# Substitutions in a minibinder against a nucleotidyltransferase domain

The target is a polymerase beta nucleotidyltransferase domain-containing protein from Candidatus Aminicenantes bacterium.

Target sequence: MKALQEAKKLSIVLAKEFPYERAYLFGSVLKKGRFTRHSDIDIVIKDLDETLFLKAYAFLLGKSNFPVDLKPWELLDEHARKKVEGEGVVLDGEG

Its site centres on a helix bearing hydrophobic F53, L54, Y57, A58 and L61, along with E50, T51 and K55. Nearby lie H38, the acidic D40, D42 and D69, and K71, P72 and L75.

The starting binder, 83 residues long, met this surface with its second and third helices: MIAALERFIRRVKRALRRASGKFKRKIRKLLDLAEIVLAMAKKVAASSSSSEDREELLAALKIILDHLRRRLKRILEEEEEEQ

Predicted structure:
């Protein structure tokens, strides 16, 4: 799936530039069906310093061929956190 | 750029009130993302003390805001096409 490969590629470059514990791919990109160039890649990032969030997001937007949404794991409520941890694909940044 | 982002958020809220069905959900997701970006921008701006820090913030926000604007435009075009 092109979107999954793109997300893995993005996680590699992101991990080289920004310190964080973990990133998850989540949302509609994981569901069966065609992923179009108008669909977005939803990434949840854990333990990124909040002062770096905007730089990290702008960085991803500059590298991605797909629209990207970046959200801090710390702003999710407990229900959403459990869903991301259980249903999300871990993007470990090392390939 | 914070003022421009606040104006954009007001535009998104107006679009949200007019939208229906799946387009309302798409615009609400965009609004949530824009609000996160605004909150982070305010925190960084409050702590920025040098012109270099402010330039970095402005550059990042320009990239993000251009992206959010394109997202809203695309959603509204899709809604128009279905009518």
């Amino acid at each position: 799936m092109k979107a999954l490969q793109e997300a893995k590629k993005l996680s590699i470059v992101l991990a080289k530039e920004f310190p964080y514990e973990r990133a998850y791919l989540f949302g509609s990109v994981l569901k069966k069906g065609r992923f179009t160039r108008h669909s977005d890649i939803d990434i949840v990032i854990k333990d990124l310093d909040e002062t770096l969030f905007l730089k990290a997001y702008a960085f991803l937007l500059g590298k991605s061929n797909f629209p990207v949404d970046l959200k801090p794991w710390e702003l999710l409520d407990e229900h959403a956190r459990k869903k991301v941890e259980g249903e999300g694909v871990v993007l470990d940044g090392e390939g | 750029m914070i003022a421009a982002l606040e104006r954009f958020i007001r535009r998104v809220k107006r679009a949200l009130r007019r939208a229906s069905g799946k387009f309302k959900r798409k615009i609400r997701k965009l609004l949530d993302l824009a609000e996160i970006v605004l909150a982070m921008a305010k925190k960084v701006a409050a702590s920025s003390s040098s012109s270099e820090d402010r330039e970095e913030l402005l550059a990042a926000l320009k990239i993000i805001l251009d992206h959010l604007r394109r997202r809203l435009k695309r959603i509204l075009e899709e809604e128009e096409e279905e009518q």

All structures and outcomes here were computed, not measured. Each candidate carried several binder substitutions and was compared with the reference, the best design up to that point.

## K26R, S48V, I64V, K73R

After these substitutions, predicted affinity matched the reference. Binder positions 26, 48 and 73 made no lasting contact before or after. The smaller V64 kept target Y57 and A58 but lost L54 and L61, a trim that seemed tolerable.

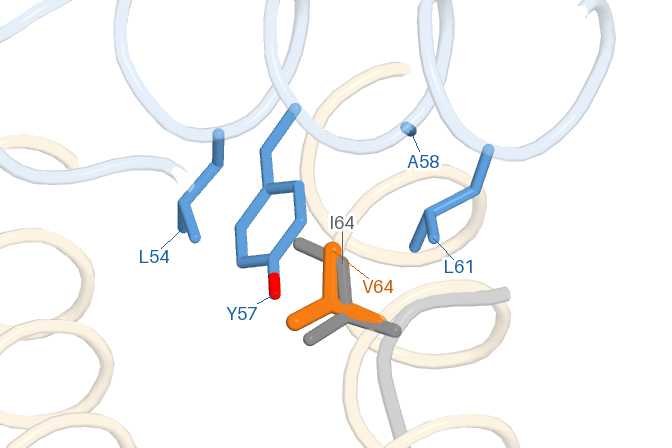
I64V beside target L54, Y57, A58 and L61, with the old side chain gray, the new orange and target residues blue. Each close-up shows one of several predicted models, with close polar atoms joined by dashes; the text follows the consensus of the predictions, so the two can differ.

## K29H, L33F, A60M, I64R

This variant, modelled with the target, was seemingly a far weaker binder. It could not be placed reliably, so its contacts are unknown. Binder I64 had sat among hydrophobic target side chains, plausibly a poor home for a charged arginine.

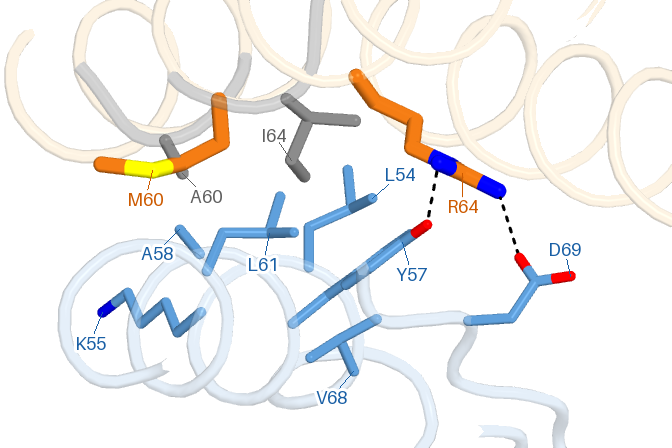
I64R and A60M near target L54, K55, Y57 and A58.

## D32N, L33I, E56L, H67L

Predicted affinity following these substitutions turned out much lower. Binder I33 still met target Y57 and D69, and N32 only grazed K71. However, binder L56 lost the salt bridge to target K55, and L67 lost histidine's hydrogen bond to the target V68 backbone.

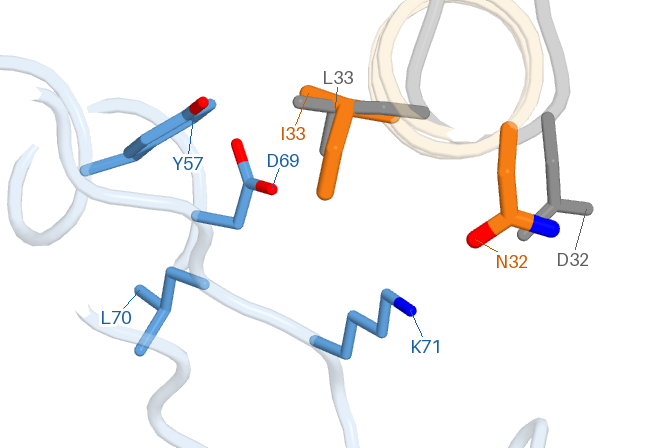
L33I and D32N near target Y57, D69 and K71.

## L33E, V37L, E56M, I64V

With this set, computed affinity was sharply lowered. Binder E33 formed a salt bridge with target K71, but left Y57 and put negative charge beside D69, a likely penalty. Binder L37 also lost target Y57.

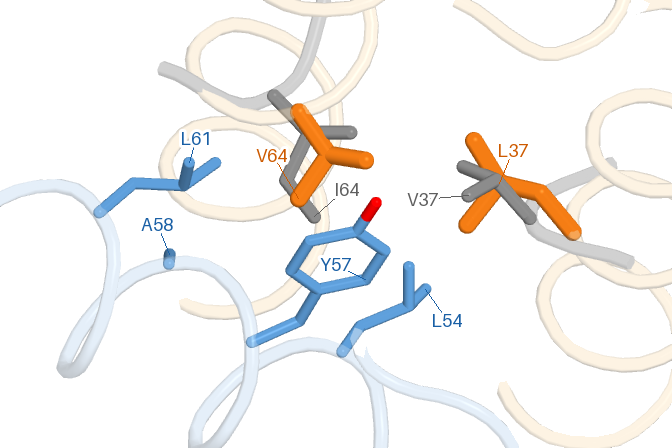
I64V and V37L near target L54, Y57 and A58.

## E56H, I64V, R71K, R74H

These substitutions appeared to leave modelled binding about the same. Binder K71 preserved arginine's salt bridges to target D40 and D69. Binder H56 and H74 lost touch with target K55 and H38 respectively, suggesting those contacts were dispensable.

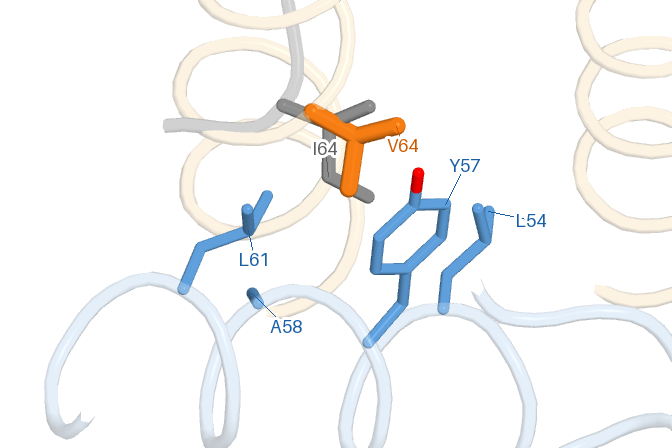
I64V beside target L54, Y57, A58 and L61.

## L33M, I36T, E56R, H67L

After these changes, the binder showed a large predicted loss in affinity, and no dependable complex emerged. Binder I36 had rested against target F53, P72 and L75, which a small, polar threonine might cover poorly. Leucine at 67 also removed hydrogen-bonding capacity.

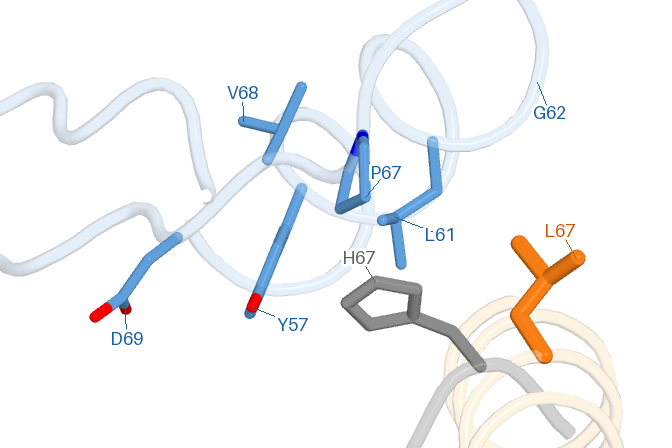
H67L near target Y57, L61, P67 and V68.

## A41M, V44H, L57V, R74L

In the model, this candidate was seemingly no different as a binder. Binder M41 gained contact with target L54 and V57 with K55, while H44 loosened against T51. Binder L74 gave up target H38, again with no evident net cost.

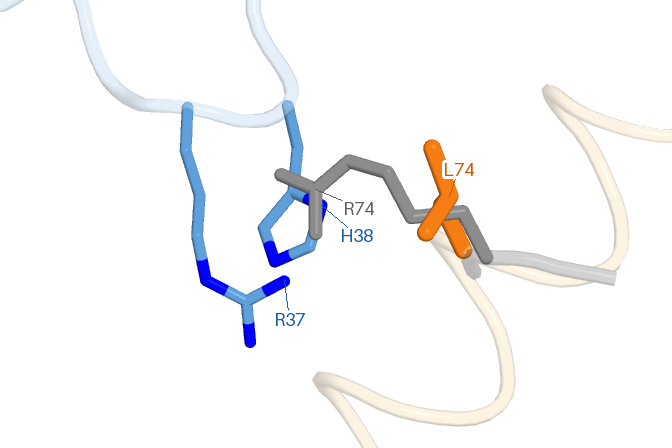
R74L beside target R37 and H38.

## K29V, I36K, L61V, I64L

Computed affinity following this set came out lower, and the binder shifted on the target. Binder V29 lost lysine's salt bridges to target D40, D42 and D69, and V61 lost L54. Binder K36 left the hydrophobic patch around target P72, perhaps because its charge suited it poorly.

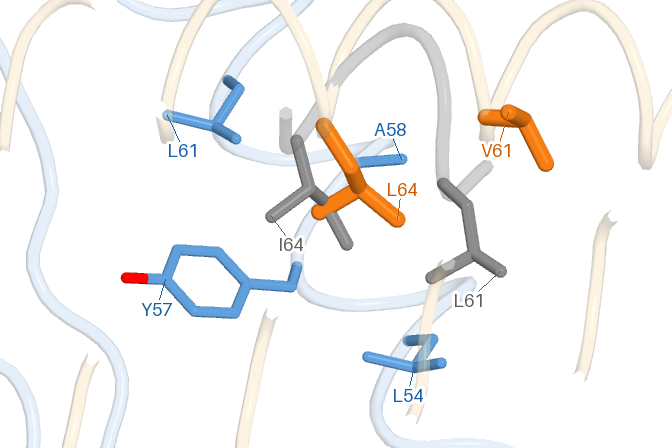
I64L and L61V near target L54, Y57, A58 and L61.

## M40I, K43R, V44K, R71K

Here predicted affinity was raised. Binder I40 retained methionine's contacts with target E50, F53 and L54 and added L75. Binder R43 and K71 kept salt bridges to the same target acids, while K44 hydrogen-bonded to the target T51 backbone. The extra packing and hydrogen bond may both have helped. All four substitutions were carried forward in the new reference.

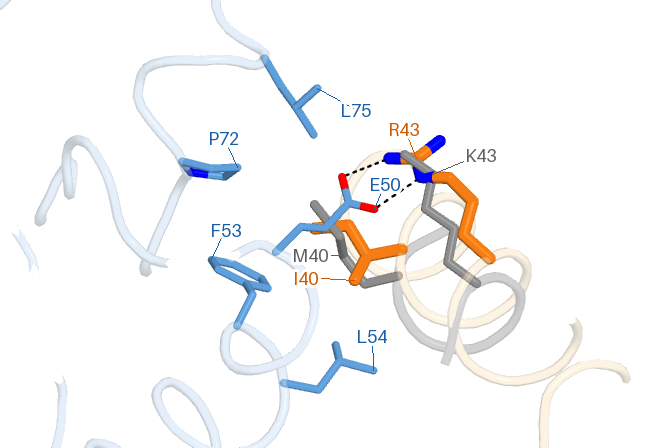
M40I and K43R near target E50, F53, L54 and L75.

## I36M, E56Q, K71L, R74L

These substitutions appeared to impair modelled binding severely. Binder M36 reached further, adding target F53 and L75, but L71 could not keep the salt bridges to target D40 and D69. Losing that positive charge is a plausible cause, since losses at binder 56 and 74 had been tolerated earlier.

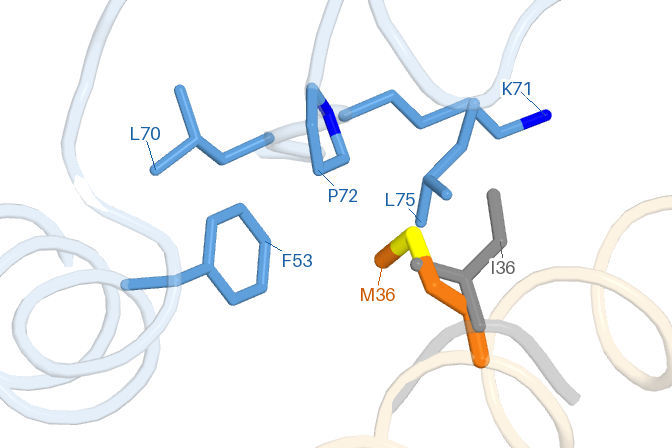
I36M among target F53, K71, P72 and L75.

## I40V, R43L, E56D, H67L

After this set, predicted affinity fell far below the reference, with no trustworthy placement. Binder H67 had been hydrogen-bonding to target Y57, D69 and the V68 backbone, and R43 had paired with E50. Leucine side chains can do neither job.

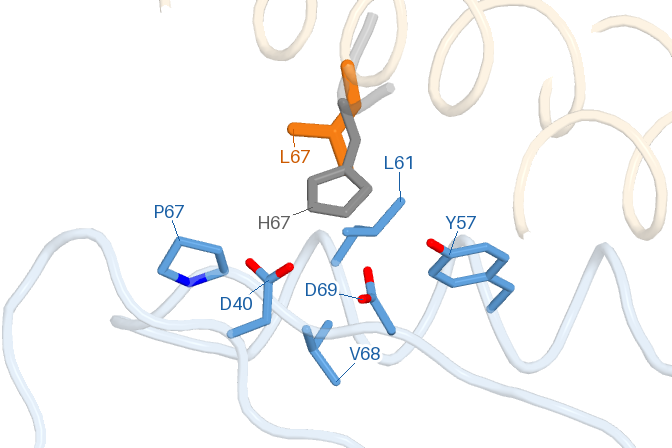
H67L near target Y57, V68 and D69.

## I63Y, H67L, K71H, R74H

This variant was seemingly a much weaker binder in the prediction, and its position was again uncertain. Binder I63 had lain against target A58 and L61, where tyrosine may have been too bulky. The set also weakened the polar, positive character of the binder's third helix opposite the target acids.

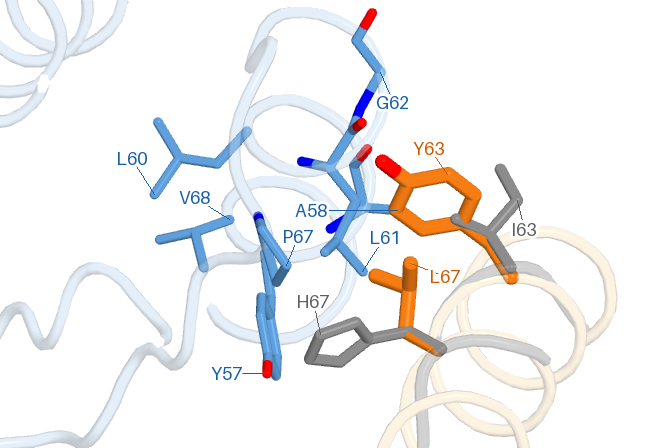
H67L and I63Y, with the variant overlaid on the reference's pose, near target Y57, A58, L61 and P67.

## L33F, K44Y, L57A, R74E

Predicted affinity following these changes turned out lower. Binder F33 added contact with target L70, but binder I36 lost target K71 and P72, and V37 lost Y57. The larger ring may have displaced its neighbours. Binder Y44 also forfeited the hydrogen bond to target T51.

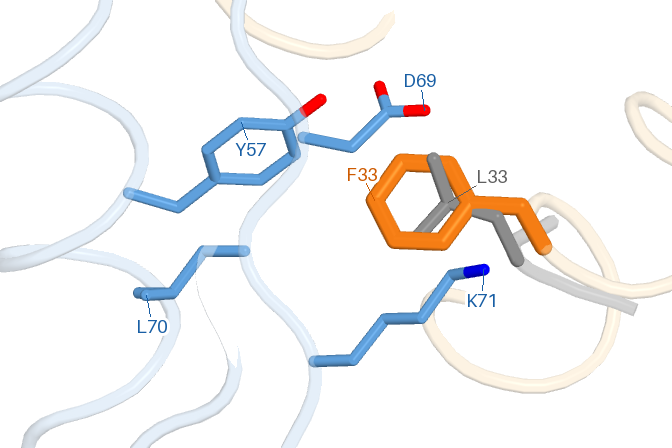
L33F beside target Y57, D69, L70 and K71.

## K29L, E56Q, A60S, R74L

With these substitutions, computed affinity was neither clearly raised nor lowered. Binder S60 stayed against target L54, while the salt bridges to target D42 and K55 and the hydrogen bond to H38 disappeared. These polar contacts apparently contributed little.

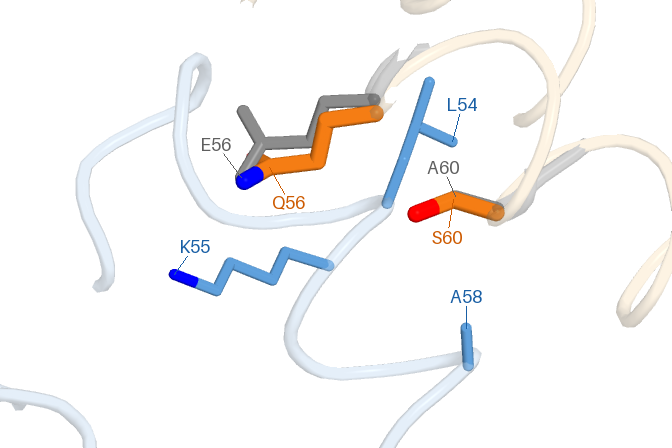
A60S and E56Q near target L54, K55 and A58.

## L33E, V37I, A41T, I64V

This set appeared to impair predicted binding. Binder I37 extended to target F53 and L54, but E33 traded hydrophobic packing for a hydrogen bond to target Y57 and again sat near D69. Repulsion between the acids may have outweighed the added contacts.

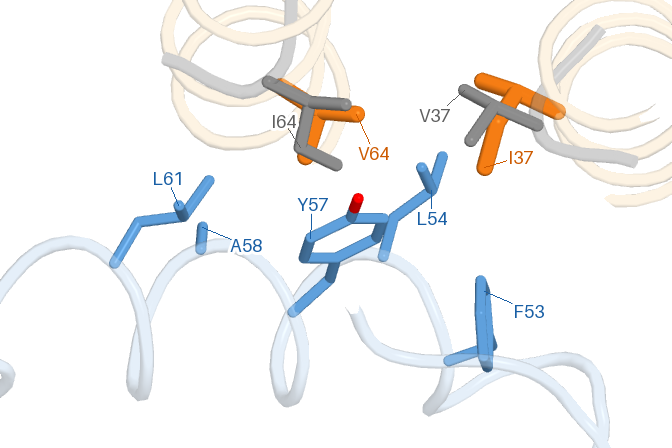
I64V and V37I near target F53, L54 and Y57.

## L33V, A60R, I63K, I64V

After these substitutions, the model showed a large loss in affinity. The shorter binder V33 lost target D69, and V64 lost L54. Binder R60 brought positive charge close to target K55, probably unfavorably, and binder E56 lost its salt bridge there.

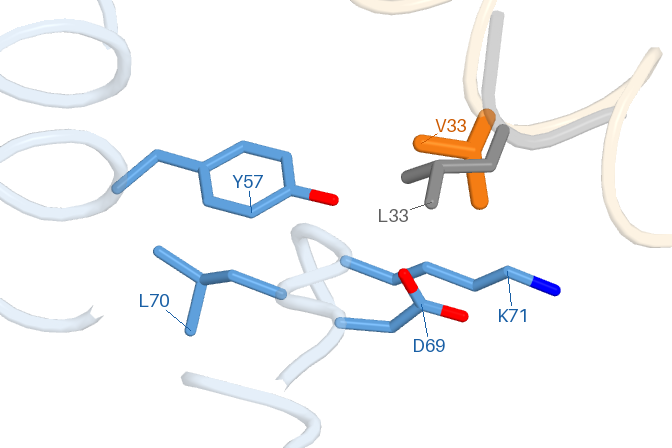
L33V beside target Y57, D69 and K71.

## S47L, L57F, A60N, H67D

This candidate, modelled with the target, was seemingly a stronger binder. Binder F57 settled against target L54, which leucine had only brushed, N60 added target A58, and L47 grazed T51. Binder D67 kept target L61 but lost histidine's hydrogen bonds, while binder K71 gained one to target Y57. Better coverage of the target helix may explain the gain; the contacts do not show that aspartate itself helped. All four substitutions were kept.

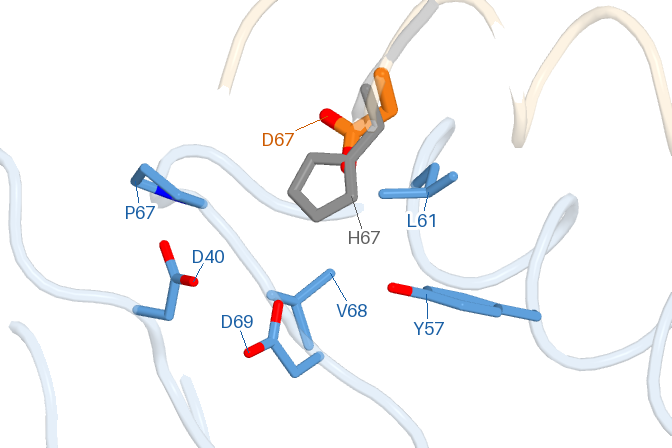
H67D near target Y57, L61, V68 and D69.

## The resulting design

The best design overall combined M40I, K43R, V44K and R71K with S47L, L57F, A60N and H67D. It was predicted to bind more strongly than the start, with a confidently modelled interface.

Final sequence: MIAALERFIRRVKRALRRASGKFKRKIRKLLDLAEIVLAIAKRKAALSSSSEDREEFLANLKIILDDLRRKLKRILEEEEEEQ

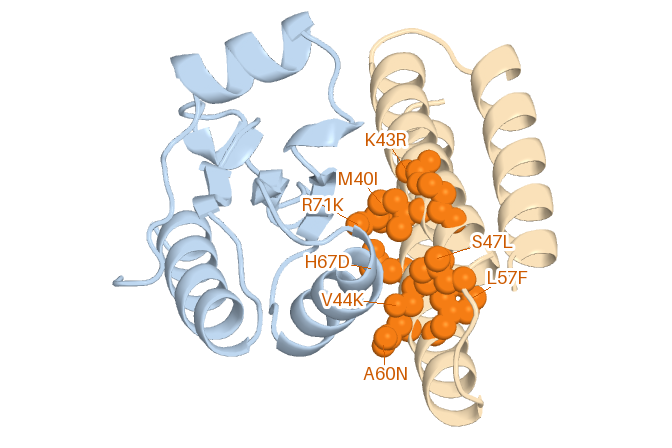
The whole final complex, with the target pale blue, the binder pale orange and side chains differing from the start as orange spheres.

## What this target wants

Because substitutions came in groups, preferences at single positions are inferences. The predictions favor hydrophobic coverage of target F53, L54, Y57, A58 and L61 by binder V37, I40, F57, I63 and I64, with valine tolerated at 64. They also favor keeping binder L33 against target Y57 and I36 against P72: every candidate that changed either fared worse.

Around this core, the predictions favor lysine or arginine at binder 43, facing target E50, and at binder 71, facing D69. Binder K44 can add a hydrogen bond to the target T51 backbone. Binder 67 seems to prefer a polar side chain, as histidine and aspartate both featured in reference designs while leucine always accompanied large losses. Binder 29, 56 and 74 were more forgiving.

The predictions argue against an acid at binder 33 beside target D69, arginine at binder 60 beside target K55, and charged side chains at binder 36, 63 or 64.